Designing an antibody Fv against a DUF6438 protein

The starting design was an antibody Fv that sat with both its heavy chain (HC) and light chain (LC) against the strands and loops of its target, a DUF6438 domain-containing protein from Cytophagia. All structures here were modeled, and every verdict on binding is a prediction drawn from them, not a measurement.

Target sequence: MKKASIILMVLFFGCKAAQVNTEDARVVYMKKTPCMGTCPNYDISIFSNGNVVLNAREHVGMEGTFNAKLTDDQFASLMEAFESNDFFSYRDSYKSNKTDLPTTTISFKQDGEEKTIVDYDGAPQSLKDLEQKVDDLLELLDWKPVK

Starting design: VH: QVQLQQSGAELVKPGASVKLSCKASGYNIKSYEMYWVKQRPGQGLEWIGEIYFGNGDTNFNEKFKSKATLTVDKSSSTAYMQLSSLTSEDSAVYYCTRMLNSDYWGQGTLVTVSA VL: DIQMTQSPASLSVSVGETVTITCRASENIFEGLAWYQQKQGKSPQLLVYAADNLADGVPSRFSGSGSGTQYSLKINSLQSEDFGSYYCQHGLFDSVTFGGGTKLEIK

Here is the predicted structure of the unmutated complex.
């Protein structure tokens, strides 16, 4: 995706820096599903303005829908992690014949393109590290319940 | 913009083989699976198998493992499905798709097996 | 193999009604379920992925829910453009399975 298209995105007004071509666009998404054990079950959405929405279901230490906000430094660090790992070069799915593992679904949007990876088993360690970086936000951020 | 352009309709005789094509454009095909789906007239959707463009790895519905052969040509960005030993049960529309969360489908290819 | 049992097979309903379609898996599929809409003569289109996430451009009157072996697609305030066939689909392990489909007809 071209950096020139960010400049041409003047139609959306109010965009911060180069990372915002729509002020409230979801740029990172991750869902962890249940397994046959105590796997965390949640989804997390990270928006271009740094807002975060968490839907916590099981084994997360909280239950329900929560909001948080990334600092500018946290957001930049997260974007750099996706970019430096060349997220768009990963396979779109990693599967096996095992039947009792959780699935991690992770999405990244950059320059008007979005890729979603379904990671069941056998993903490269760099993708697992990226998934872990997103998962770490659960303990890092100050979560406020949504009413 | 992602496009999946399928080859045209086929009228074939029982016992013959047919090779269907699906040309992909608008994305980095090497990092994606291509799925093939069968739909008989008035019937539901049935998964045939999938192929990874990156290395040609395949995975099949056991029902179709001896019926379908999947290949890719990375230089032309084209996936192929060959159906062998055709019978009237193989008369259907066949779709290629980049299923999952980034949903794009070809327009479908009608195969008619007629004695 | 995981079997997907979709019900009902068909419905005849009026515009403005609320519709629920269900899909039952033969074993836990861990919310790895999608819903597709197929209009007559067209390719399928994704409505919902990961059980409850709406695909881009899908109207908010559609919603997915469920866990374990039981999943549902709900259409609130049905519109005339909503008729067609609906399919659930599982594909998290090394297989892909579609439900038998639900044909939604407008009275």
């Amino acid at each position: 995706m071209k950096k020139a298209s960010i400049i041409l995105m003047v139609l959306f007004f109010g965009c911060k820096a180069a990372q915002v071509n729509t002020e409230d666009a979801r740029v990172v998404y991750m869902k962890k599903t249940p397994c046959m054990g105590t796997c965390p079950n949640y989804d997390i959405s990270i928006f271009s303005n740094g807002n975060v929405v968490l839907n916590a279901r099981e084994h997360v230490g909280m239950e329900g829908t929560f909001n948080a906000k990334l600092t500018d430094d946290q957001f930049a660090s997260l974007m750099e992690a996706f970019e430096s790992n060349d997220f768009f070069s990963y396979r779109d799915s990693y599967k096996s014949n095992k039947t009792d593992l959780p699935t991690t679904t992770i999405s990244f949007k950059q320059d008007g393109e979005e890729k979603t990876i379904v990671d069941y088993d056998g993903a490269p360690q760099s993708l697992k590290d990226l998934e872990q970086k997103v998962d770490d936000l659960l303990e890092l951020l100050d979560w406020k319940p949504v009413k | 913009q992602v496009q999946l352009q399928q080859s045209g309709a086929e009228l074939v005789k029982p016992g013959a083989s047919v090779k269907l094509s699906c040309k992909a454009s608008g994305y980095n095909i090497k990092s994606y699976e291509m799925y093939w789906v069968k739909q008989r007239p008035g019937q539901g959707l049935e998964w045939i198998g999938e192929i990874y463009f990156g290395n040609g790895d395949t995975n099949f519905n056991e029902k179709f493992k001896s019926k379908a052969t999947l290949t890719v040509d990375k230089s032309s960005s084209t996936a192929y499905m060959q159906l062998s030993s055709l019978t009237s049960e193989d008369s259907a529309v066949y779709y290629c798709t980049r299923m999952l969360n980034s949903d794009y489908w070809g327009q479908g290819t009608l195969v008619t097996v007629s004695a | 193999d995981i079997q997907m049992t979709q019900s009902p097979a068909s419905l005849s309903v009026s515009v403005g009604e609320t519709v629920t379609i269900t899909c039952r898996a033969s074993e836990n599929i861990f919310e790895g379920l999608a819903w597709y809409q197929q209009k007559q003569g067209k390719s399928p289109q994704l409505l919902v992925y990961a059980a409850d996430n709406l695909a881009d451009g899908v109207p908010s009157r559609f919603s997915g829910s469920g866990s374990g072996t039981q999943y549902s697609l709900k259409i609130n305030s049905l519109q005339s453009e909503d008729f067609g066939s609906y399919y659930c689909q599982h594909g998290l392990f090394d297989s892909v399975t579609f439900g038998g489909g639900t044909k939604l007809e407008i009275k």

Numbering is sequential along each chain, and residues without an HC or LC prefix belong to the target. HC E33, HC Y52 and HC D57 gathered around R91, while HC Y35 and HC E50 held K95. The light chain paired two acidic residues with K31 and laid hydrophobic side chains on P34, V118 and Y120.

The first variant was HC S31I + HC D57L + LC D94E. The serine had hydrogen-bonded to F88, D92 and K115, HC D57 had formed a salt bridge with R91, and LC D94 had rested against S96 and N97. Introducing these replacements was predicted to lower binding, so the starting design remained the current lead. No reliable pose emerged, though losing a charge partner for R91 may have contributed.

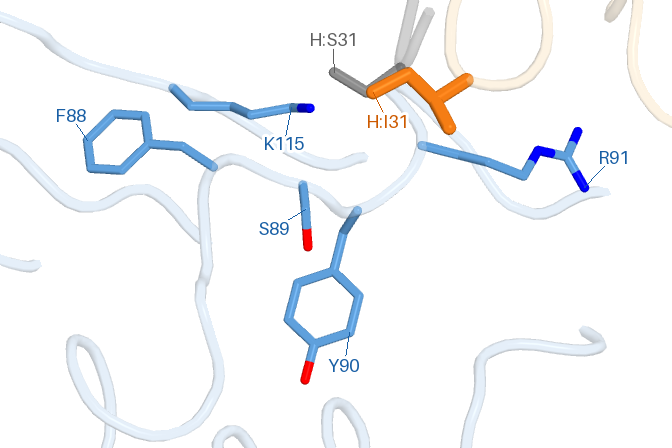
HC S31I near target F88, S89 and K115, with the old side chain gray, the new one orange and target residues blue. These views use one predicted model apiece and draw its polar contacts as dashes; the text goes by what most predictions agree on, which may be fewer bonds.

Next came HC E33N + LC F30S. The glutamate had paired with R91 but lay close to the similarly charged D92, and the phenylalanine had covered P34, C35 and M36. With both in place, the binder appeared to far outbind the current lead in the model, and replaced it. HC N33 hydrogen-bonded to R91 and S93, and LC S30 to T33, T103 and the L101 backbone. Relief of repulsion and the fit of a small hydroxyl among polar groups could both have helped.

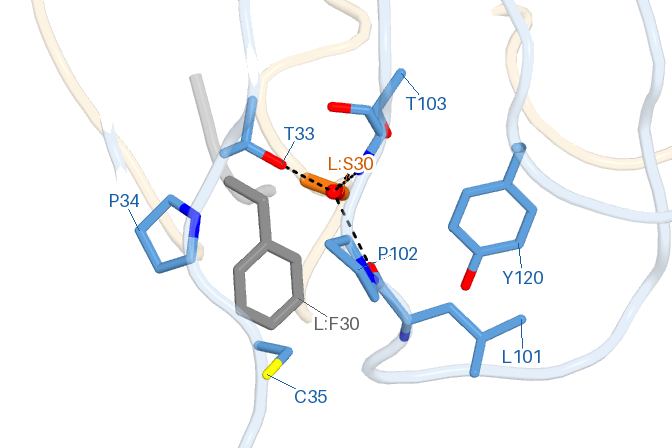
LC F30S beside target T33, P34, L101 and T103.

LC S30D + LC D52G + LC L92F altered that serine, a salt bridge partner of K31 and a leucine touching Y120. The variant was expected to bind much less strongly and was dropped. Its placement was too uncertain to show which replacement was responsible.

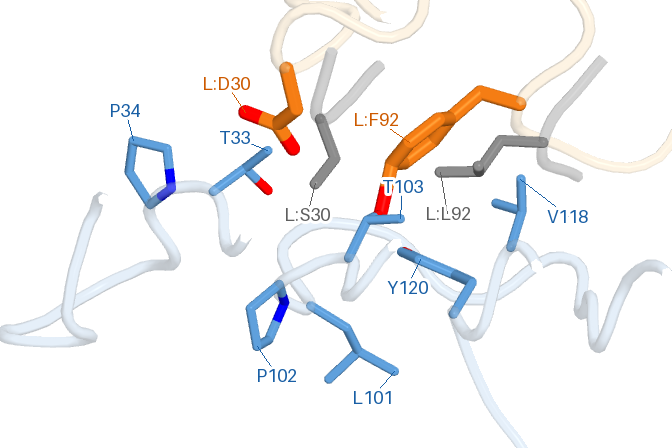
LC S30D + LC L92F near target T33, T103 and Y120.

HC S31Y + HC Y52F replaced the serine bonded to F88, D92 and K115 and the tyrosine lying against R91. Following these changes, the modeled binder bound more weakly, and the current lead stood. HC F52 still met R91, but HC Y31 lay against F88 and S89 without the bonds to F88 and D92, and HC N33 lost its bond to R91. Those losses may explain the decline.

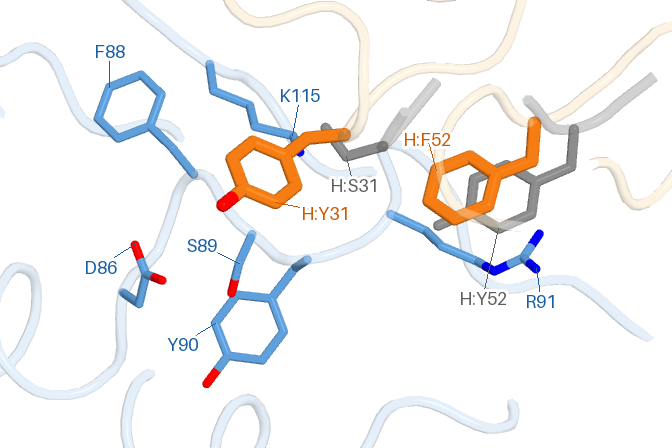
HC S31Y + HC Y52F near target F88, S89, R91 and K115.

HC S31Y + HC D103G + LC N53L changed the same serine, an aspartate without steady target contact, and an asparagine hydrogen-bonded to Y29. Introducing them raised predicted binding, and all were kept. HC Y31 touched S89, LC L53 leaned on Y29, and LC L92 reached V118. Leucine plausibly suited the aromatic ring of Y29, but its effect was not isolated.

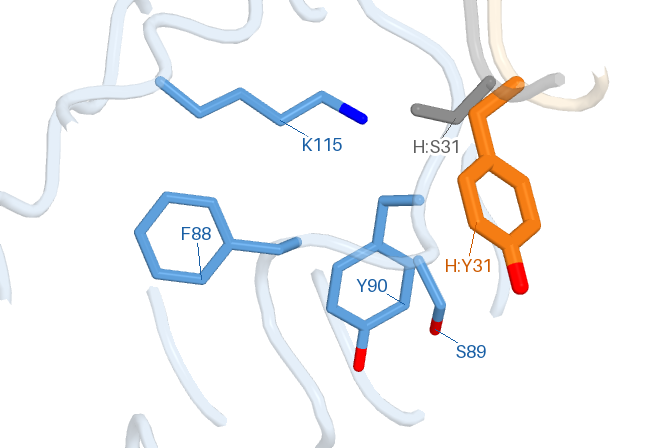
HC S31Y beside target F88, S89 and K115.

In HC Y52L + LC S30A + LC L53F, the outgoing residues had contacted R91, the T33 and T103 site, and Y29, respectively. With these in place, the binder was predicted to fall far short of the current lead. There was no dependable pose to interpret, although alanine lacks the hydroxyl that serine offers for hydrogen bonding.

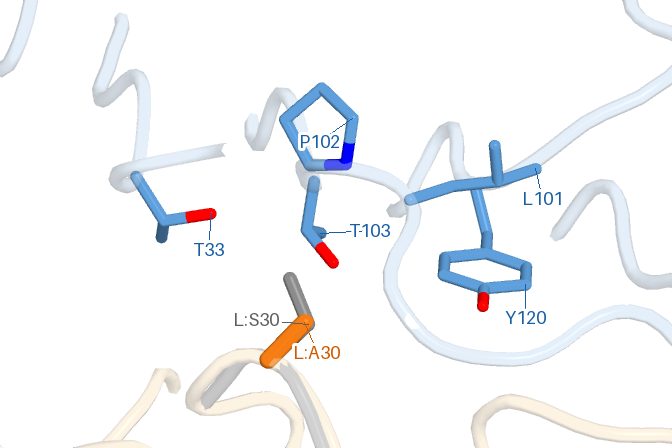
LC S30A beside target T33, L101 and T103.

HC Y52F + LC L92H changed the ring on R91 and a leucine spanning T103, V118 and Y120. This variant was expected to bind less strongly and was set aside. The R91 contact survived, but LC H92 reached only V118, and HC Y35 lost its bond to K95. The more polar histidine probably covered this patch less well.

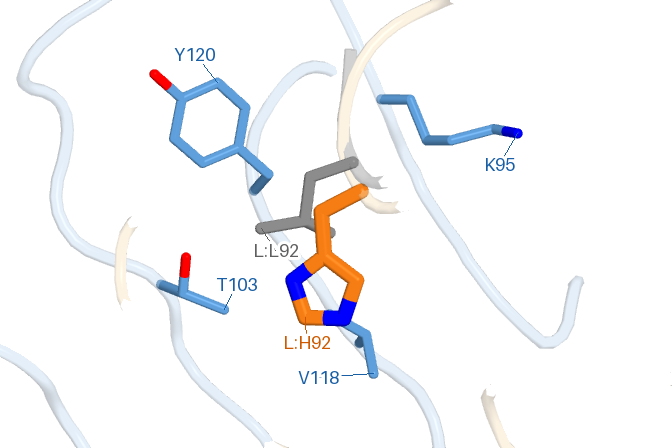
LC L92H near target T103, V118 and Y120.

HC L100P + HC N101D replaced a leucine that grazed S93 and an asparagine bonded to the backbones of D92 and T116. Computed binding was weaker afterward, and neither was kept. The proline made no steady contact, while HC D101 lost those bonds and put a negative charge near D92. Repulsion and the loss of the amide donor were likely causes.

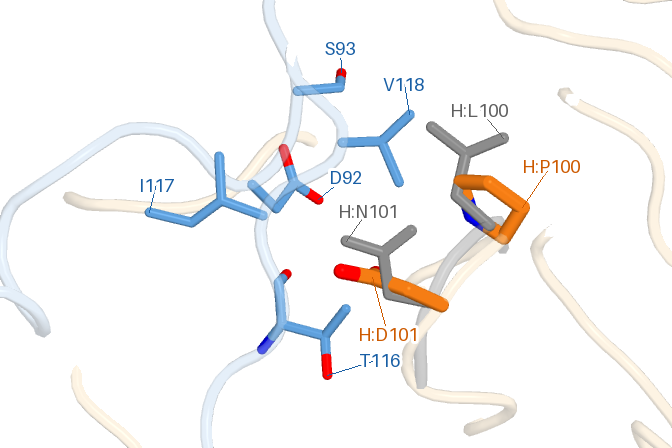
HC L100P + HC N101D near target D92, S93 and T116.

HC Y52F + LC G32V + LC G91D revisited the ring on R91 along with two glycines, the first without steady contact and the second just brushing K95. Introducing the set was predicted to raise binding, making it the current lead. LC V32 settled against T103 and V118, and LC D91 formed a salt bridge with K95. These contacts seem the likelier source of the gain, since HC F52 merely preserved the R91 contact.

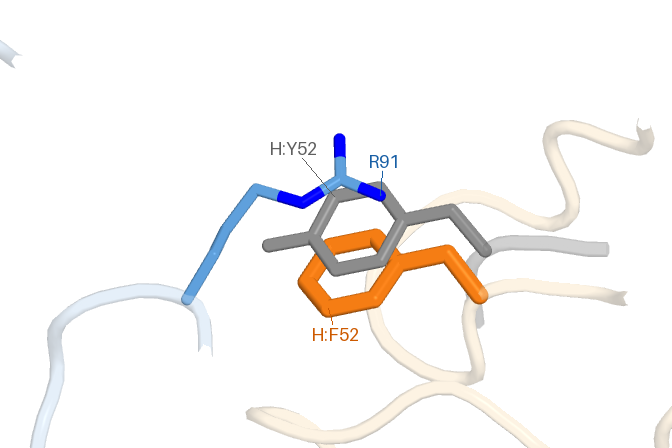
HC Y52F beside target R91.

HC Y31S + LC S30F + LC V32L restored two starting residues and enlarged the valine. The tyrosine had touched S89, the serine had bonded to T33 and T103, and the valine had met T103 and V118. In the model, this binder appeared to underperform the current lead badly. HC S31 recovered hydrogen bonds and LC L32 kept the valine's partners, but LC F30 only skimmed its site, suggesting that losing LC S30 was the main cost.

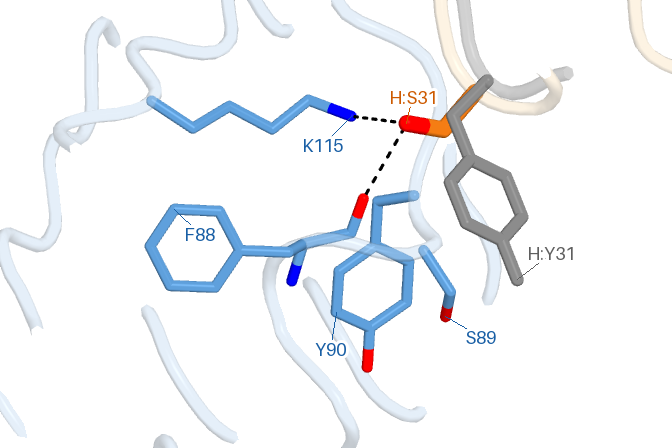
HC Y31S beside target F88, S89 and K115.

HC Y32F + LC V32T + LC D94L replaced a tyrosine against D92 and K115, the same valine, and an aspartate bonded to N97. The variant was predicted to bind less strongly and was discarded. HC F32 met E113 and K115, LC T32 hardly reached T103 or V118, and LC L94 lay against K95 and S96. Looser packing at V118 or the missing N97 bonds could account for this.

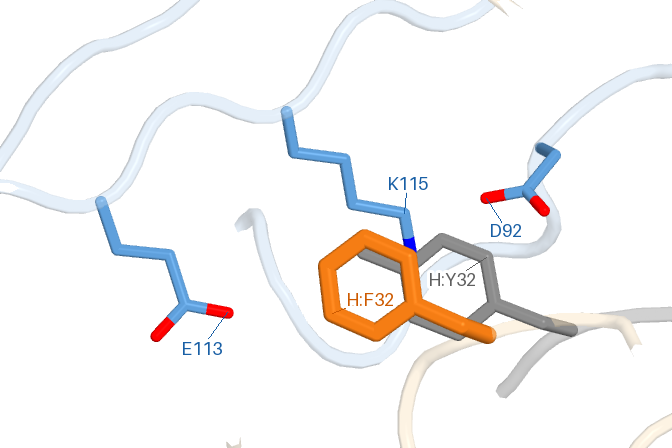
HC Y32F near target D92, E113 and K115.

HC R98L + LC F93W changed an arginine at the edge of D92 and a phenylalanine among N97, T99 and Y120. Following this pair, modeled binding was far weaker, so the current lead stayed. HC L98 had no steady contact, LC W93 retained only Y120, and LC D94 lost a bond to N97. The larger ring may have fitted poorly, and removing a positive charge near D92 may also have hurt.

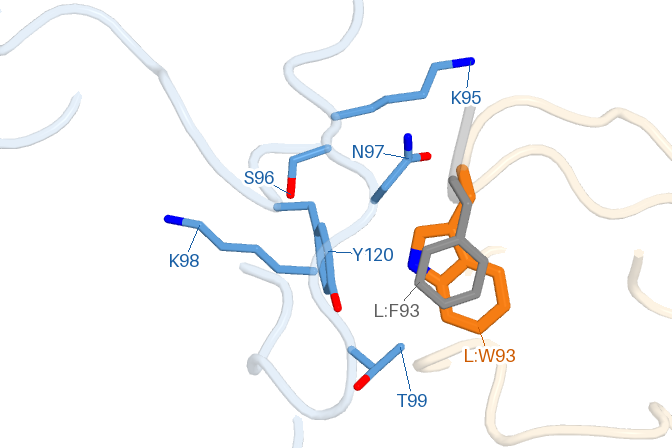
LC F93W near target N97, T99 and Y120.

HC N33F + LC V32S replaced an asparagine by then only lightly touching R91, D92 and S93, and the valine on T103 and V118. Introducing them sharply lowered predicted binding, and both were dropped. HC F33 bonded to D92 through its backbone alone, and LC S32 scarcely met V118. As with threonine, a polar side chain seemed a poor substitute for valine, though the bulky new ring may have shared the blame.

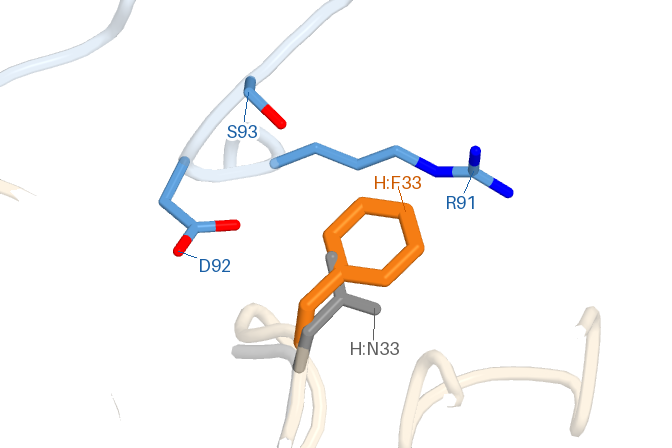
HC N33F beside target R91, D92 and S93.

LC S30D + LC D52S changed the serine bonded to T33 and T103 and the aspartate paired with K31. With these in place, the binder trailed the current lead by a wide predicted margin. LC D30 still bonded to both threonines but lost the T103 backbone, and LC S52 could not form the salt bridge. New bonds elsewhere apparently did not compensate.

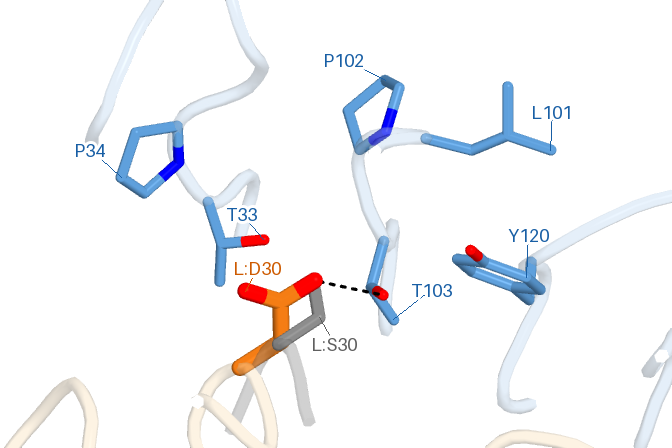
LC S30D beside target T33, L101 and T103.

LC L92Y + LC F93Y replaced two neighbors on Y120, the second of which also touched N97 and T99. This variant was expected to bind far less strongly and was not retained. Both tyrosines still met Y120, but contacts with N97 and the bond from LC S30 to the T103 backbone were lost. The added bulk may have disturbed the surrounding fit.

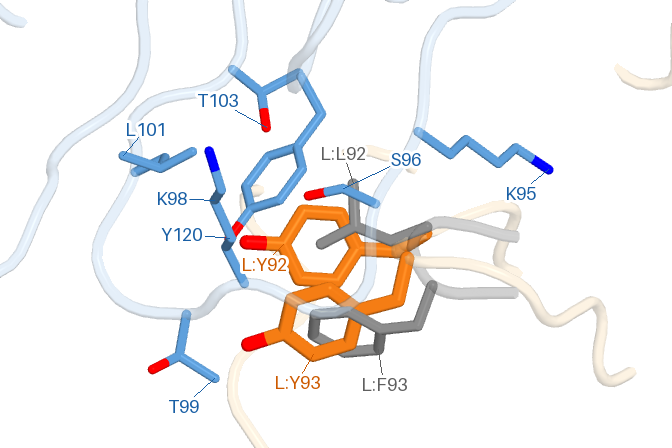
LC L92Y + LC F93Y near target T99, T103 and Y120.

HC M99L + LC Y49T changed a methionine without steady target contact and a framework tyrosine resting on T116. Following these replacements, the binder was predicted to bind more strongly and became the current lead. Neither new residue steadily touched the target, but HC Y31 gained a backbone bond to K115 and HC Y32 a bond to E113. The benefit was probably indirect, and the contacts do not show how it arose.

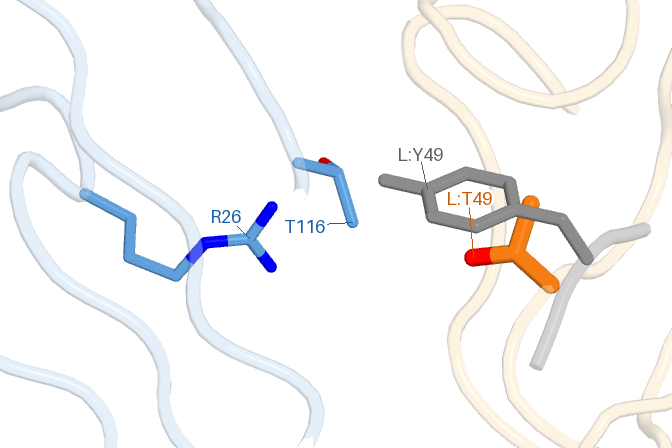
LC Y49T near target R26 and T116.

That variant was the best overall, with predicted binding far above that of the starting design. It carried HC S31Y + HC E33N + HC Y52F + HC M99L + HC D103G, together with LC F30S + LC G32V + LC Y49T + LC N53L + LC G91D.

Final design: VH: QVQLQQSGAELVKPGASVKLSCKASGYNIKYYNMYWVKQRPGQGLEWIGEIFFGNGDTNFNEKFKSKATLTVDKSSSTAYMQLSSLTSEDSAVYYCTRLLNSGYWGQGTLVTVSA VL: DIQMTQSPASLSVSVGETVTITCRASENISEVLAWYQQKQGKSPQLLVTAADLLADGVPSRFSGSGSGTQYSLKINSLQSEDFGSYYCQHDLFDSVTFGGGTKLEIK

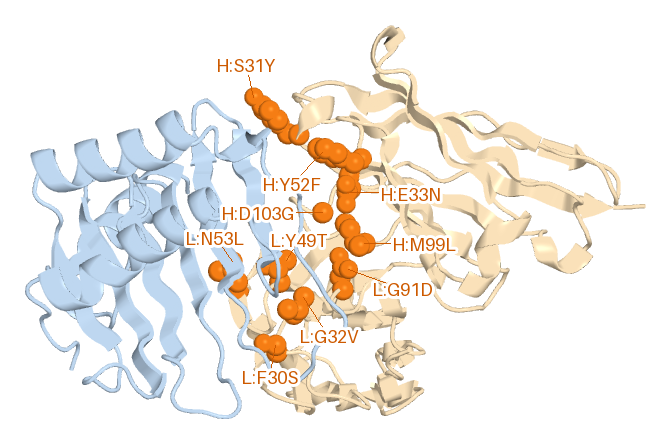
The whole final complex, with the target pale blue, the binder pale orange and side chains changed from the start as orange spheres.

Because replacements always came in groups, the preferences of single positions remain inferences. On the light chain, the predictions favored a small hydrogen-bonding serine at LC 30 for T33 and T103, and a compact hydrophobic valine at LC 32 for T103 and V118. They also favored leucine at LC 92 and phenylalanine at LC 93 against Y120, leucine at LC 53 against Y29, and acidic residues at LC 52 and LC 91 for K31 and K95.

On the heavy chain, they favored an aromatic ring at HC 52 and an acid at HC 57 for R91, tyrosines at HC 31 and HC 32 near K115, and neutral amides at HC 33 and HC 101 beside D92. They argued against placing negative charge next to D92, giving up the salt bridges from HC D57 or LC D52, replacing LC S30, making LC 32 polar, or enlarging LC 92 and LC 93.